Tuning a minibinder against a Nocardioides DUF2630 family protein

The target is a DUF2630 family protein from Nocardioides.

Target sequence: MADDITDNDTRTELDRVEAQIADLRQTVRDLRAGLNDAGPTDPQDRSLVLSQAEEQEAIIGQLERRRDHLRDRLGPG

Starting binder sequence: MSEEILKNVKQDLEQLKGFKEFDEEFLEEVKSKPKTESNRKKIKWLKNIIARFERQIERNEKIIEAYQ

Co-folded model of the target and the binder:
Amino acid sequence: MADDITDNDTRTELDRVEAQIADLRQTVRDLRAGLNDAGPTDPQDRSLVLSQAEEQEAIIGQLERRRDHLRDRLGPG
Amino acid sequence: MSEEILKNVKQDLEQLKGFKEFDEEFLEEVKSKPKTESNRKKIKWLKNIIARFERQIERNEKIIEAYQ
């Protein structure tokens, strides 16, 4: 009974992590689309945008690993 | 246990704030360049990206609030 309360907290965190992944994926997609749409005016600008997108993609990867660990703790629901 | 989840949420929130601040600095750098059509489009696009981070930040702050 006490351990089941912990499962509810884990499911809430899983929902948050999944929403955050979706939000960041949309943000990265918009960032990269703007790179293609705005056109390369300056190689330095292109490099800055790519660096930011790569950093956000790395964070998405970390969140996906956290999502997988949370799912593993809960088991299939 | 609950404290560990809150710590992770706060860490994620700090990362979002960092991305927002970095994009704000990038926006100021683009604003210092000539007001070409291309640079105006970049400014508008960066403002949209910053607004996306602001919404994500607000949502996570409300989740922290509701969890307490």
């Amino acid at each position: 009974m006490a351990d089941d309360i912990t499962d509810n907290d884990t499911r809430t965190e899983l929902d948050r992590v999944e929403a955050q992944i979706a939000d960041l994926r949309q943000t990265v997609r918009d960032l990269r689309a703007g790179l293609n749409d705005a056109g390369p005016t300056d190689p330095q600008d292109r490099s800055l945008v790519l660096s930011q997108a790569e950093e956000q993609e790395a964070i998405i990867g970390q969140l996906e690993r956290r999502r997988d660990h949370l799912r593993d703790r809960l088991g299939p629901g | 246990m609950s404290e560990e989840i809150l710590k992770n949420v706060k860490q994620d929130l700090e990362q979002l704030k960092g991305f927002k601040e970095f994009d704000e600095e990038f926006l100021e750098e683009v604003k210092s360049k000539p007001k070409t059509e291309s640079n105006r489009k970049k400014i508008k696009w960066l403002k949209n990206i910053i607004a996306r981070f602001e919404r994500q930040i607000e949502r996570n702050e409300k989740i922290i609030e509701a969890y307490q």

Every structure and every effect on binding described here is a computational prediction, not a measurement.

Problem: With the starting binder as the reference, what does F26Y+Q56M, one substitution in each helix, do?

Solution: Predicted binding is stronger, and this variant becomes the reference. Binder position 26 trades contact with target L48 and V49 for D45. M56 keeps the glutamine's contact with target D23 and also reaches L24, a plausible partner for a nonpolar side chain. Either substitution could account for the gain.

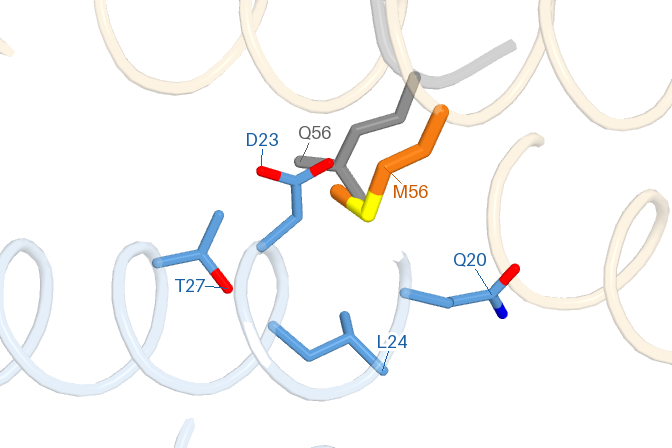
Q56M beside target Q20, D23, L24 and T27, with the old side chain gray, the new one orange and target residues blue. Only one of the repeated predictions is pictured each time, with dashes for its possible hydrogen bonds; the discussion ignores those that don't recur across predictions.

Problem: How does R52V+F53Y, in the binder's second helix, compare?

Solution: Predicted affinity decreases sharply. In the reference, binder R52 lies against target Q26 and T27, and binder F53 against target T27 and Q56. The variant cannot be placed reliably on the target. Valine's lack of reach and charge, or tyrosine's added hydroxyl, may be responsible.

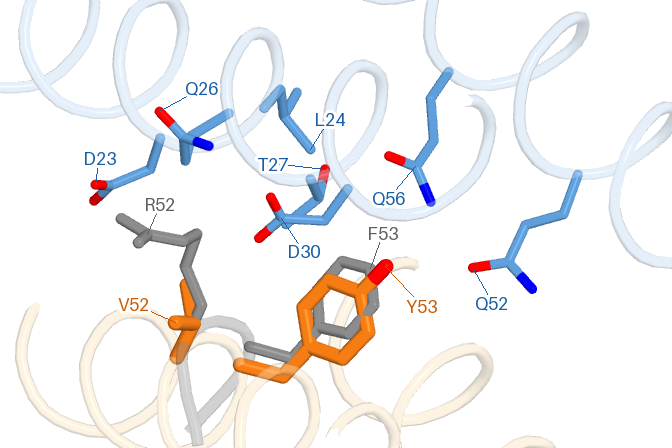
R52V+F53Y overlaid on the reference pose, near target Q26, T27, D30 and Q56.

Problem: What follows from F22M+D23E in the first helix?

Solution: Predicted binding is much weaker, and the binder sits differently. Its F22 originally touches target L48, and its D23 hydrogen bonds to target Q52; M22 and E23 instead meet target R16 and Q20, respectively. Although both substitutions look conservative, the original placement may depend on the ring's shape or the shorter acid.

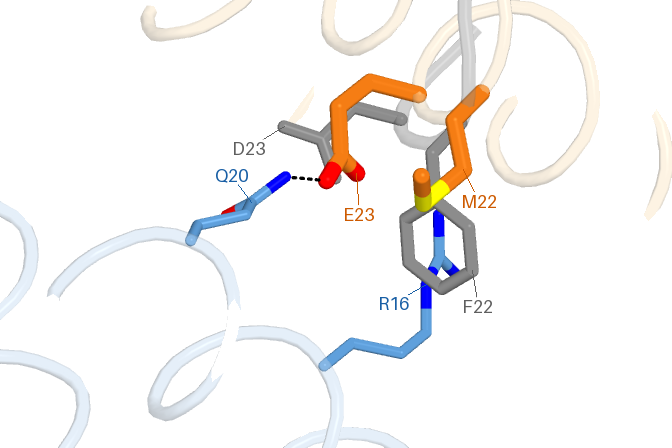
F22M+D23E with target R16 and Q20, the reference binder overlaid on the variant's pose.

Problem: What is the effect of F22I+K41E+I63V, spread over both helices?

Solution: The combination is expected to reduce affinity, again with an altered pose. Binder position 22 moves from target L48 to R16, position 41 leaves target A38 and only grazes R73, and V63 loses the isoleucine's contact with target R16. Both variants replacing F22 shift the binder, which suggests that this ring helps set its position, though neither isolates it.

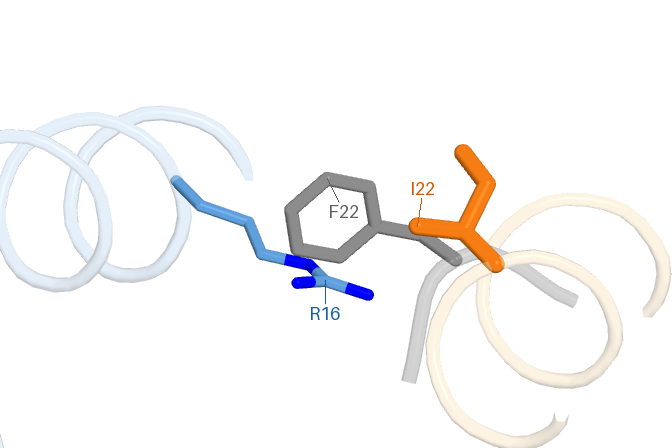
F22I with target R16, the reference binder superimposed on the variant's pose.

Problem: Where does E29L+N60Q leave the design?

Solution: Predicted binding is essentially unchanged, so the reference stays. E29 in the binder's first helix lies near the similarly charged target D45, and leucine removes that pairing without forming a lasting contact. In the second helix, Q60 preserves the asparagine's hydrogen bonds to target R16 and Q20. Either amide seems to serve, and the repulsion may cost little.

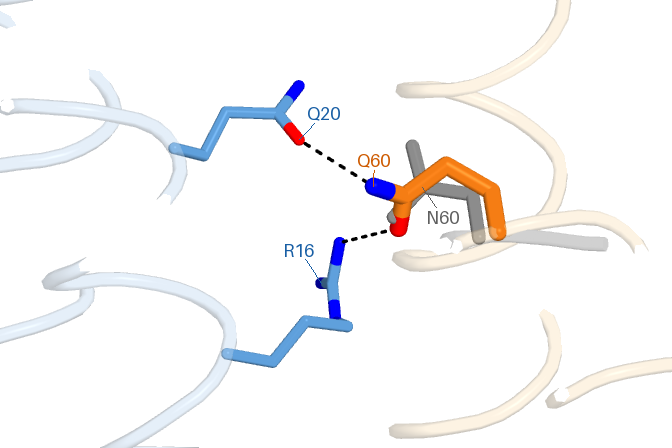
N60Q beside target R16 and Q20.

Problem: How does the binder respond to V9E+D12Y+I49N?

Solution: This set is predicted to be strongly deleterious. In the first helix, D12 forms salt bridges with target R16 and R66, which tyrosine gives up to rest against Q20 and L24. Binder position 9 exchanges contact with target R16 for a hydrogen bond to Q20. In the second helix, I49 sits against target D30 and L31, whereas N49 merely brushes L31. Lost charge pairing and nonpolar contact probably outweigh gains elsewhere, including a hydrogen bond from binder Y26 to target D45.

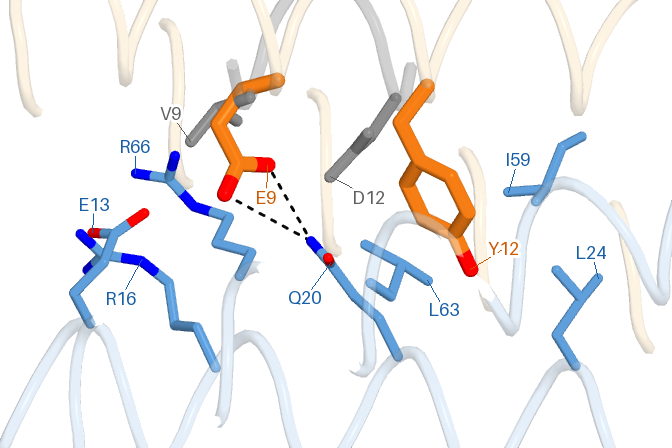
V9E+D12Y among target residues including R16, Q20, L24 and R66.

Problem: What happens with F19Y+M56G?

Solution: Predicted binding is greatly reduced, and no dependable pose emerges. In the reference, F19 on the binder's first helix nestles among target Q52, E55, Q56 and I59, where an extra hydroxyl might fit poorly. Glycine removes the side chain that meets target D23 and L24, and may also destabilize the binder's second helix.

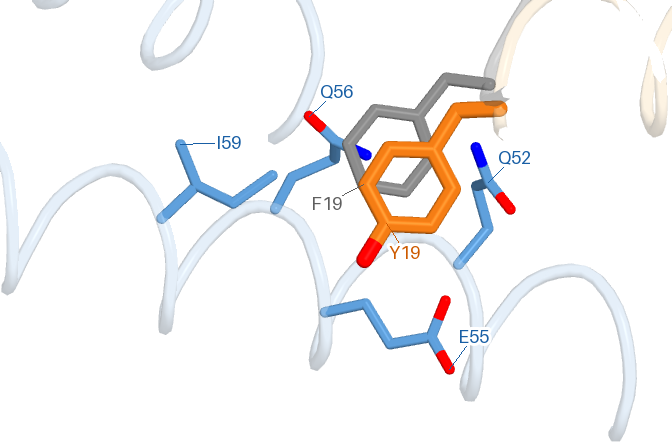
F19Y with target Q52, E55, Q56 and I59.

Problem: Does I5L+R52H change predicted affinity?

Solution: The pair is predicted to be neutral and is not carried forward. Near the binder's N terminus, L5 touches target D9 and E13 just as isoleucine does. H52 keeps contact with target T27, loses Q26 and hydrogen bonds to D30, so another polar side chain can apparently stand in for arginine. New contacts from binder M1 and S2 bring no evident net benefit.

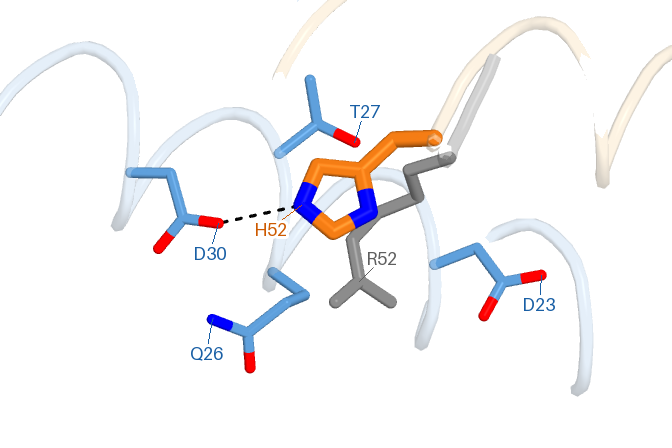
R52H near target D23, Q26, T27 and D30.

Problem: What should be expected of N8E+D12W+N60Q?

Solution: Predicted affinity decreases steeply. With the variant's placement uncertain, only the old contacts offer clues: binder N8 touches target R66, D12 pairs with target R16 and R66, and N60 hydrogen bonds to target R16 and Q20. Since N60Q is tolerated alongside E29L, suspicion falls on the other two substitutions, especially the exchange of a small acid for a bulky, uncharged ring.

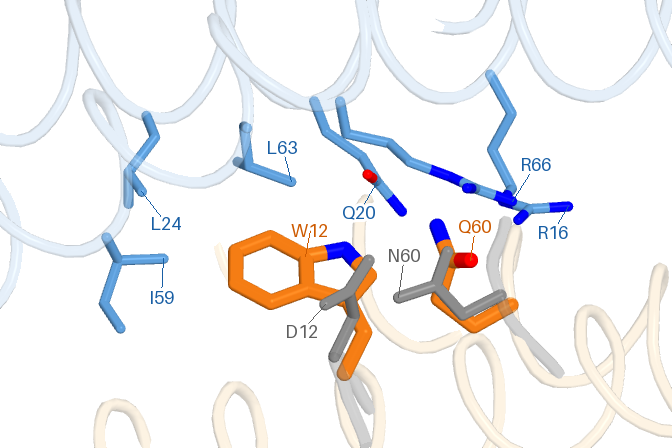
D12W+N60Q with target residues including R16, Q20 and R66.

Problem: How does F19L+R59S fare against the reference?

Solution: Predicted binding is weaker. L19 meets the same target residues as phenylalanine, though perhaps less snugly. In the second helix, S59 cannot maintain the arginine's salt bridge with target D23. Binder K42 also loses target G39, and binder W45 loses target A38. The missing charge pair is a plausible cause, but its effect cannot be separated from that of the missing ring.

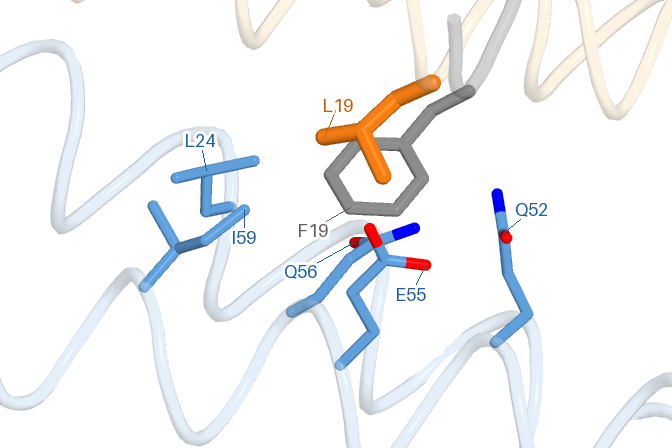
F19L amid target L24, Q52, E55, Q56 and I59.

Problem: What comes of L16K+K42L+R52M?

Solution: These substitutions are expected to reduce affinity greatly, and the binder adopts another pose. Its L16 lightly touches target Q20 and L24, whereas K16 hydrogen bonds to target Q56. Binder position 42 moves from target G39 to E13, and position 52 from target Q26 and T27 to I59 and Q62. Adding a charge at 16 or removing one at 52 may disfavor the original arrangement.

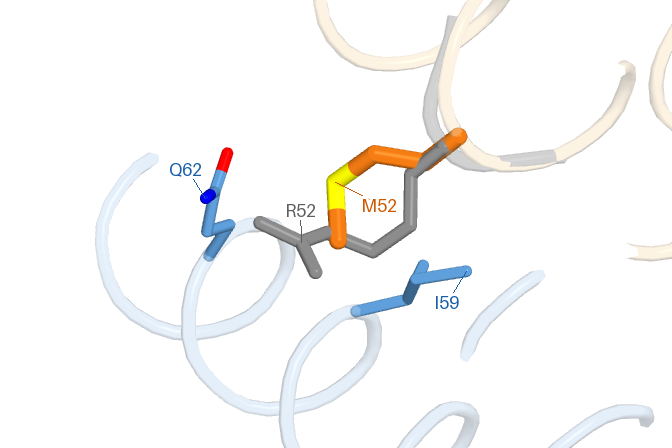
R52M with target I59 and Q62, the reference binder overlaid on the variant's pose.

Problem: And what of K42L+R52K+F53L, all in the second helix?

Solution: Predicted affinity increases, making this the new reference, with F26Y+Q56M retained. K52 keeps the arginine's contacts with target Q26 and T27 and adds a salt bridge to D30. L42 still touches G39 in the target's loop and now reaches P40, whose nonpolar ring suits leucine. L53 leaves target T27 and only skims Q52 and Q56, so the phenylalanine appears dispensable here. Binder Y26 also gains a hydrogen bond to target D45. Any of these changes may contribute, and K42L is evidently not harmful in every combination.

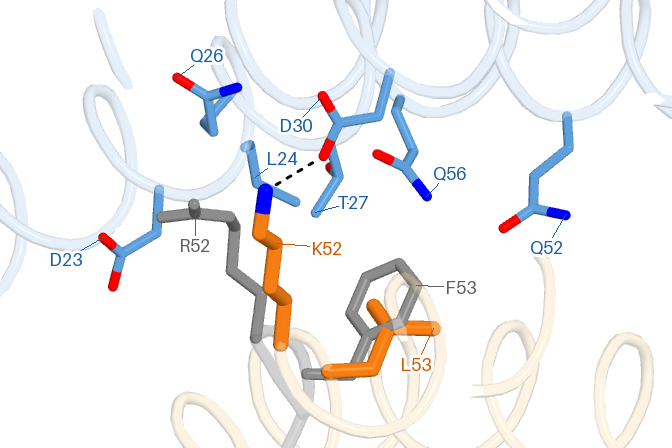
R52K+F53L near target Q26, T27, D30, Q52 and Q56.

Problem: What does D12Y+M56I do to this reference?

Solution: Predicted binding is far weaker. Y12 again abandons the salt bridges with target R16 and R66 for contact with Q20 and L24, while I56 keeps target D23 but loses the methionine's reach to L24. Binder I5, N8 and K52 also lose contacts. A new salt bridge between binder K33 and target D45 apparently cannot compensate.

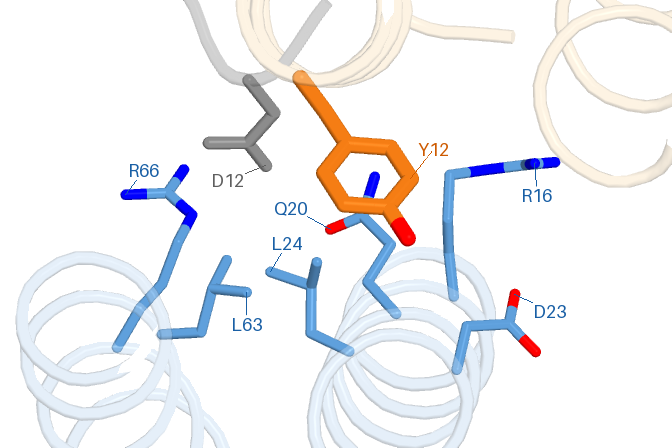
D12Y with target residues including R16, Q20, L24 and R66.

Problem: How does M1K+K41Y affect the design?

Solution: The pair is predicted to be highly deleterious. Neither methionine nor lysine at the binder's N terminus holds a stable target contact. In the second helix, Y41 keeps the lysine's contact with target A38 and adds G39, while binder W45 loses both. Tyrosine may displace the tryptophan from this loop, but binder F19, K33 and I49 gain interactions, and the contacts do not explain so large a drop.

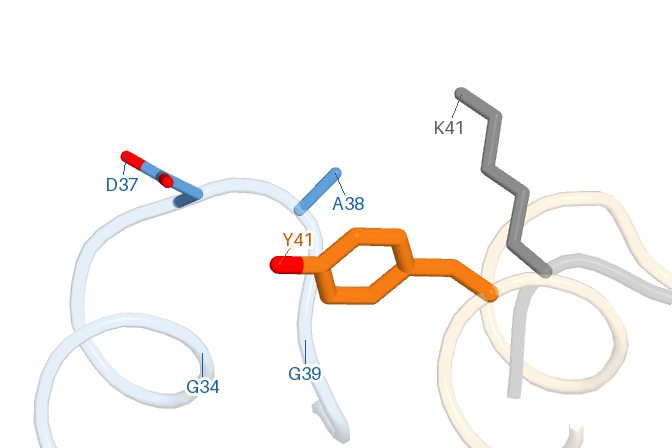
K41Y beside target G34, D37, A38 and G39.

Problem: What is the outcome of N8F+D23E+N48Y?

Solution: Predicted binding is severely reduced, with no trustworthy pose to inspect. In the reference, binder N8 touches target R66, binder D23 hydrogen bonds to target Q52, and binder N48 grazes target D30. The new rings may crowd these polar sites. D23E also appears in an earlier large loss, hinting that side chain length matters there, although it is not tested alone.

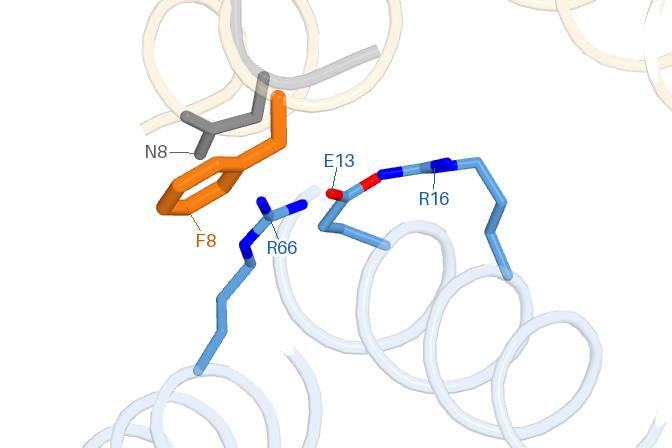
N8F overlaid on the reference pose, with target E13, R16 and R66.

Problem: How does D12Y+D23N+Y26M, all in the first helix, compare?

Solution: Predicted affinity decreases by a wide margin. N23 retains the hydrogen bond to target Q52. M26 loses the tyrosine's hydrogen bond to target D45 but lies against P40, D45 and V49. Y12 once more exchanges target R16 and R66 for Q20 and L24, making it the likeliest cause, even though binder E4 now pairs with target R66.

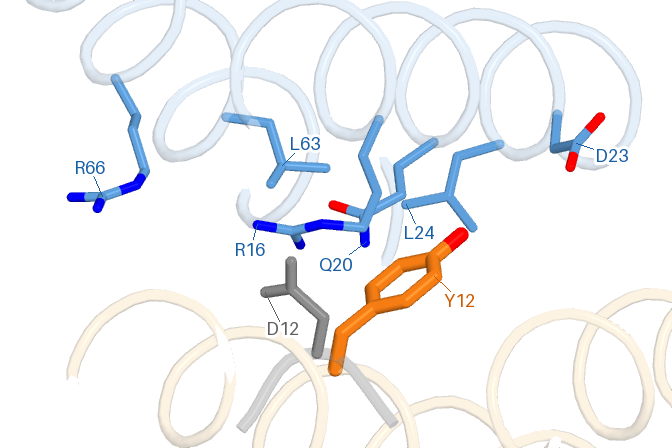
D12Y shown with target R16, Q20, D23, L24, L63 and R66.

The best design overall is F26Y+K42L+R52K+F53L+Q56M. Its interface is modelled with confidence, and its predicted binding is much stronger than that of the starting binder.

Final binder sequence: MSEEILKNVKQDLEQLKGFKEFDEEYLEEVKSKPKTESNRKLIKWLKNIIAKLERMIERNEKIIEAYQ

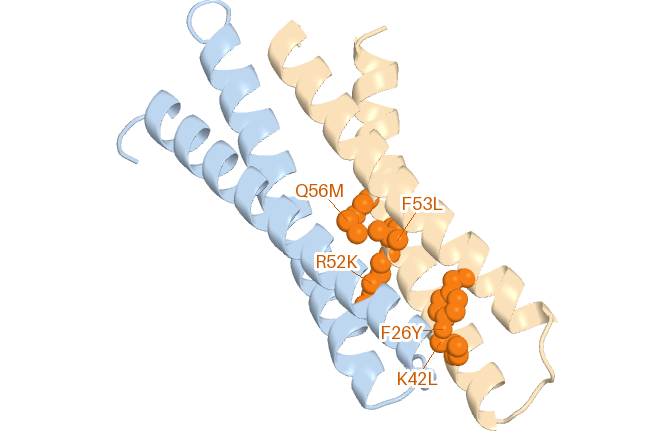
The whole final complex, with the target pale blue, the binder pale orange and side chains that differ from the start as orange spheres.

The predictions favor a binder that complements this target's charges and covers the nonpolar patches between them. On the first helix, that means a small acid at position 12 facing target R16 and R66, phenylalanine at 19 against target Q52, E55, Q56 and I59, and phenylalanine at 22 against target L48. A short polar side chain at 23 hydrogen bonds to target Q52, and tyrosine at 26 to target D45.

On the second helix, the favored design places L42 and W45 against the target loop around G39 and P40, I49 against target L31, and a long nonpolar M56 against target L24. Positive side chains at 52 and 59 pair with target D30 and D23, respectively, and an amide at 60 hydrogen bonds to target R16 and Q20.

The predictions argue most consistently against an aromatic residue at binder position 12. They also disfavor variants that replace F19 or F22, lengthen binder D23, substitute K41, make position 52 nonpolar, shorten M56 or remove the charge of R59. Because every variant combines substitutions, these preferences remain inferences about the individual positions.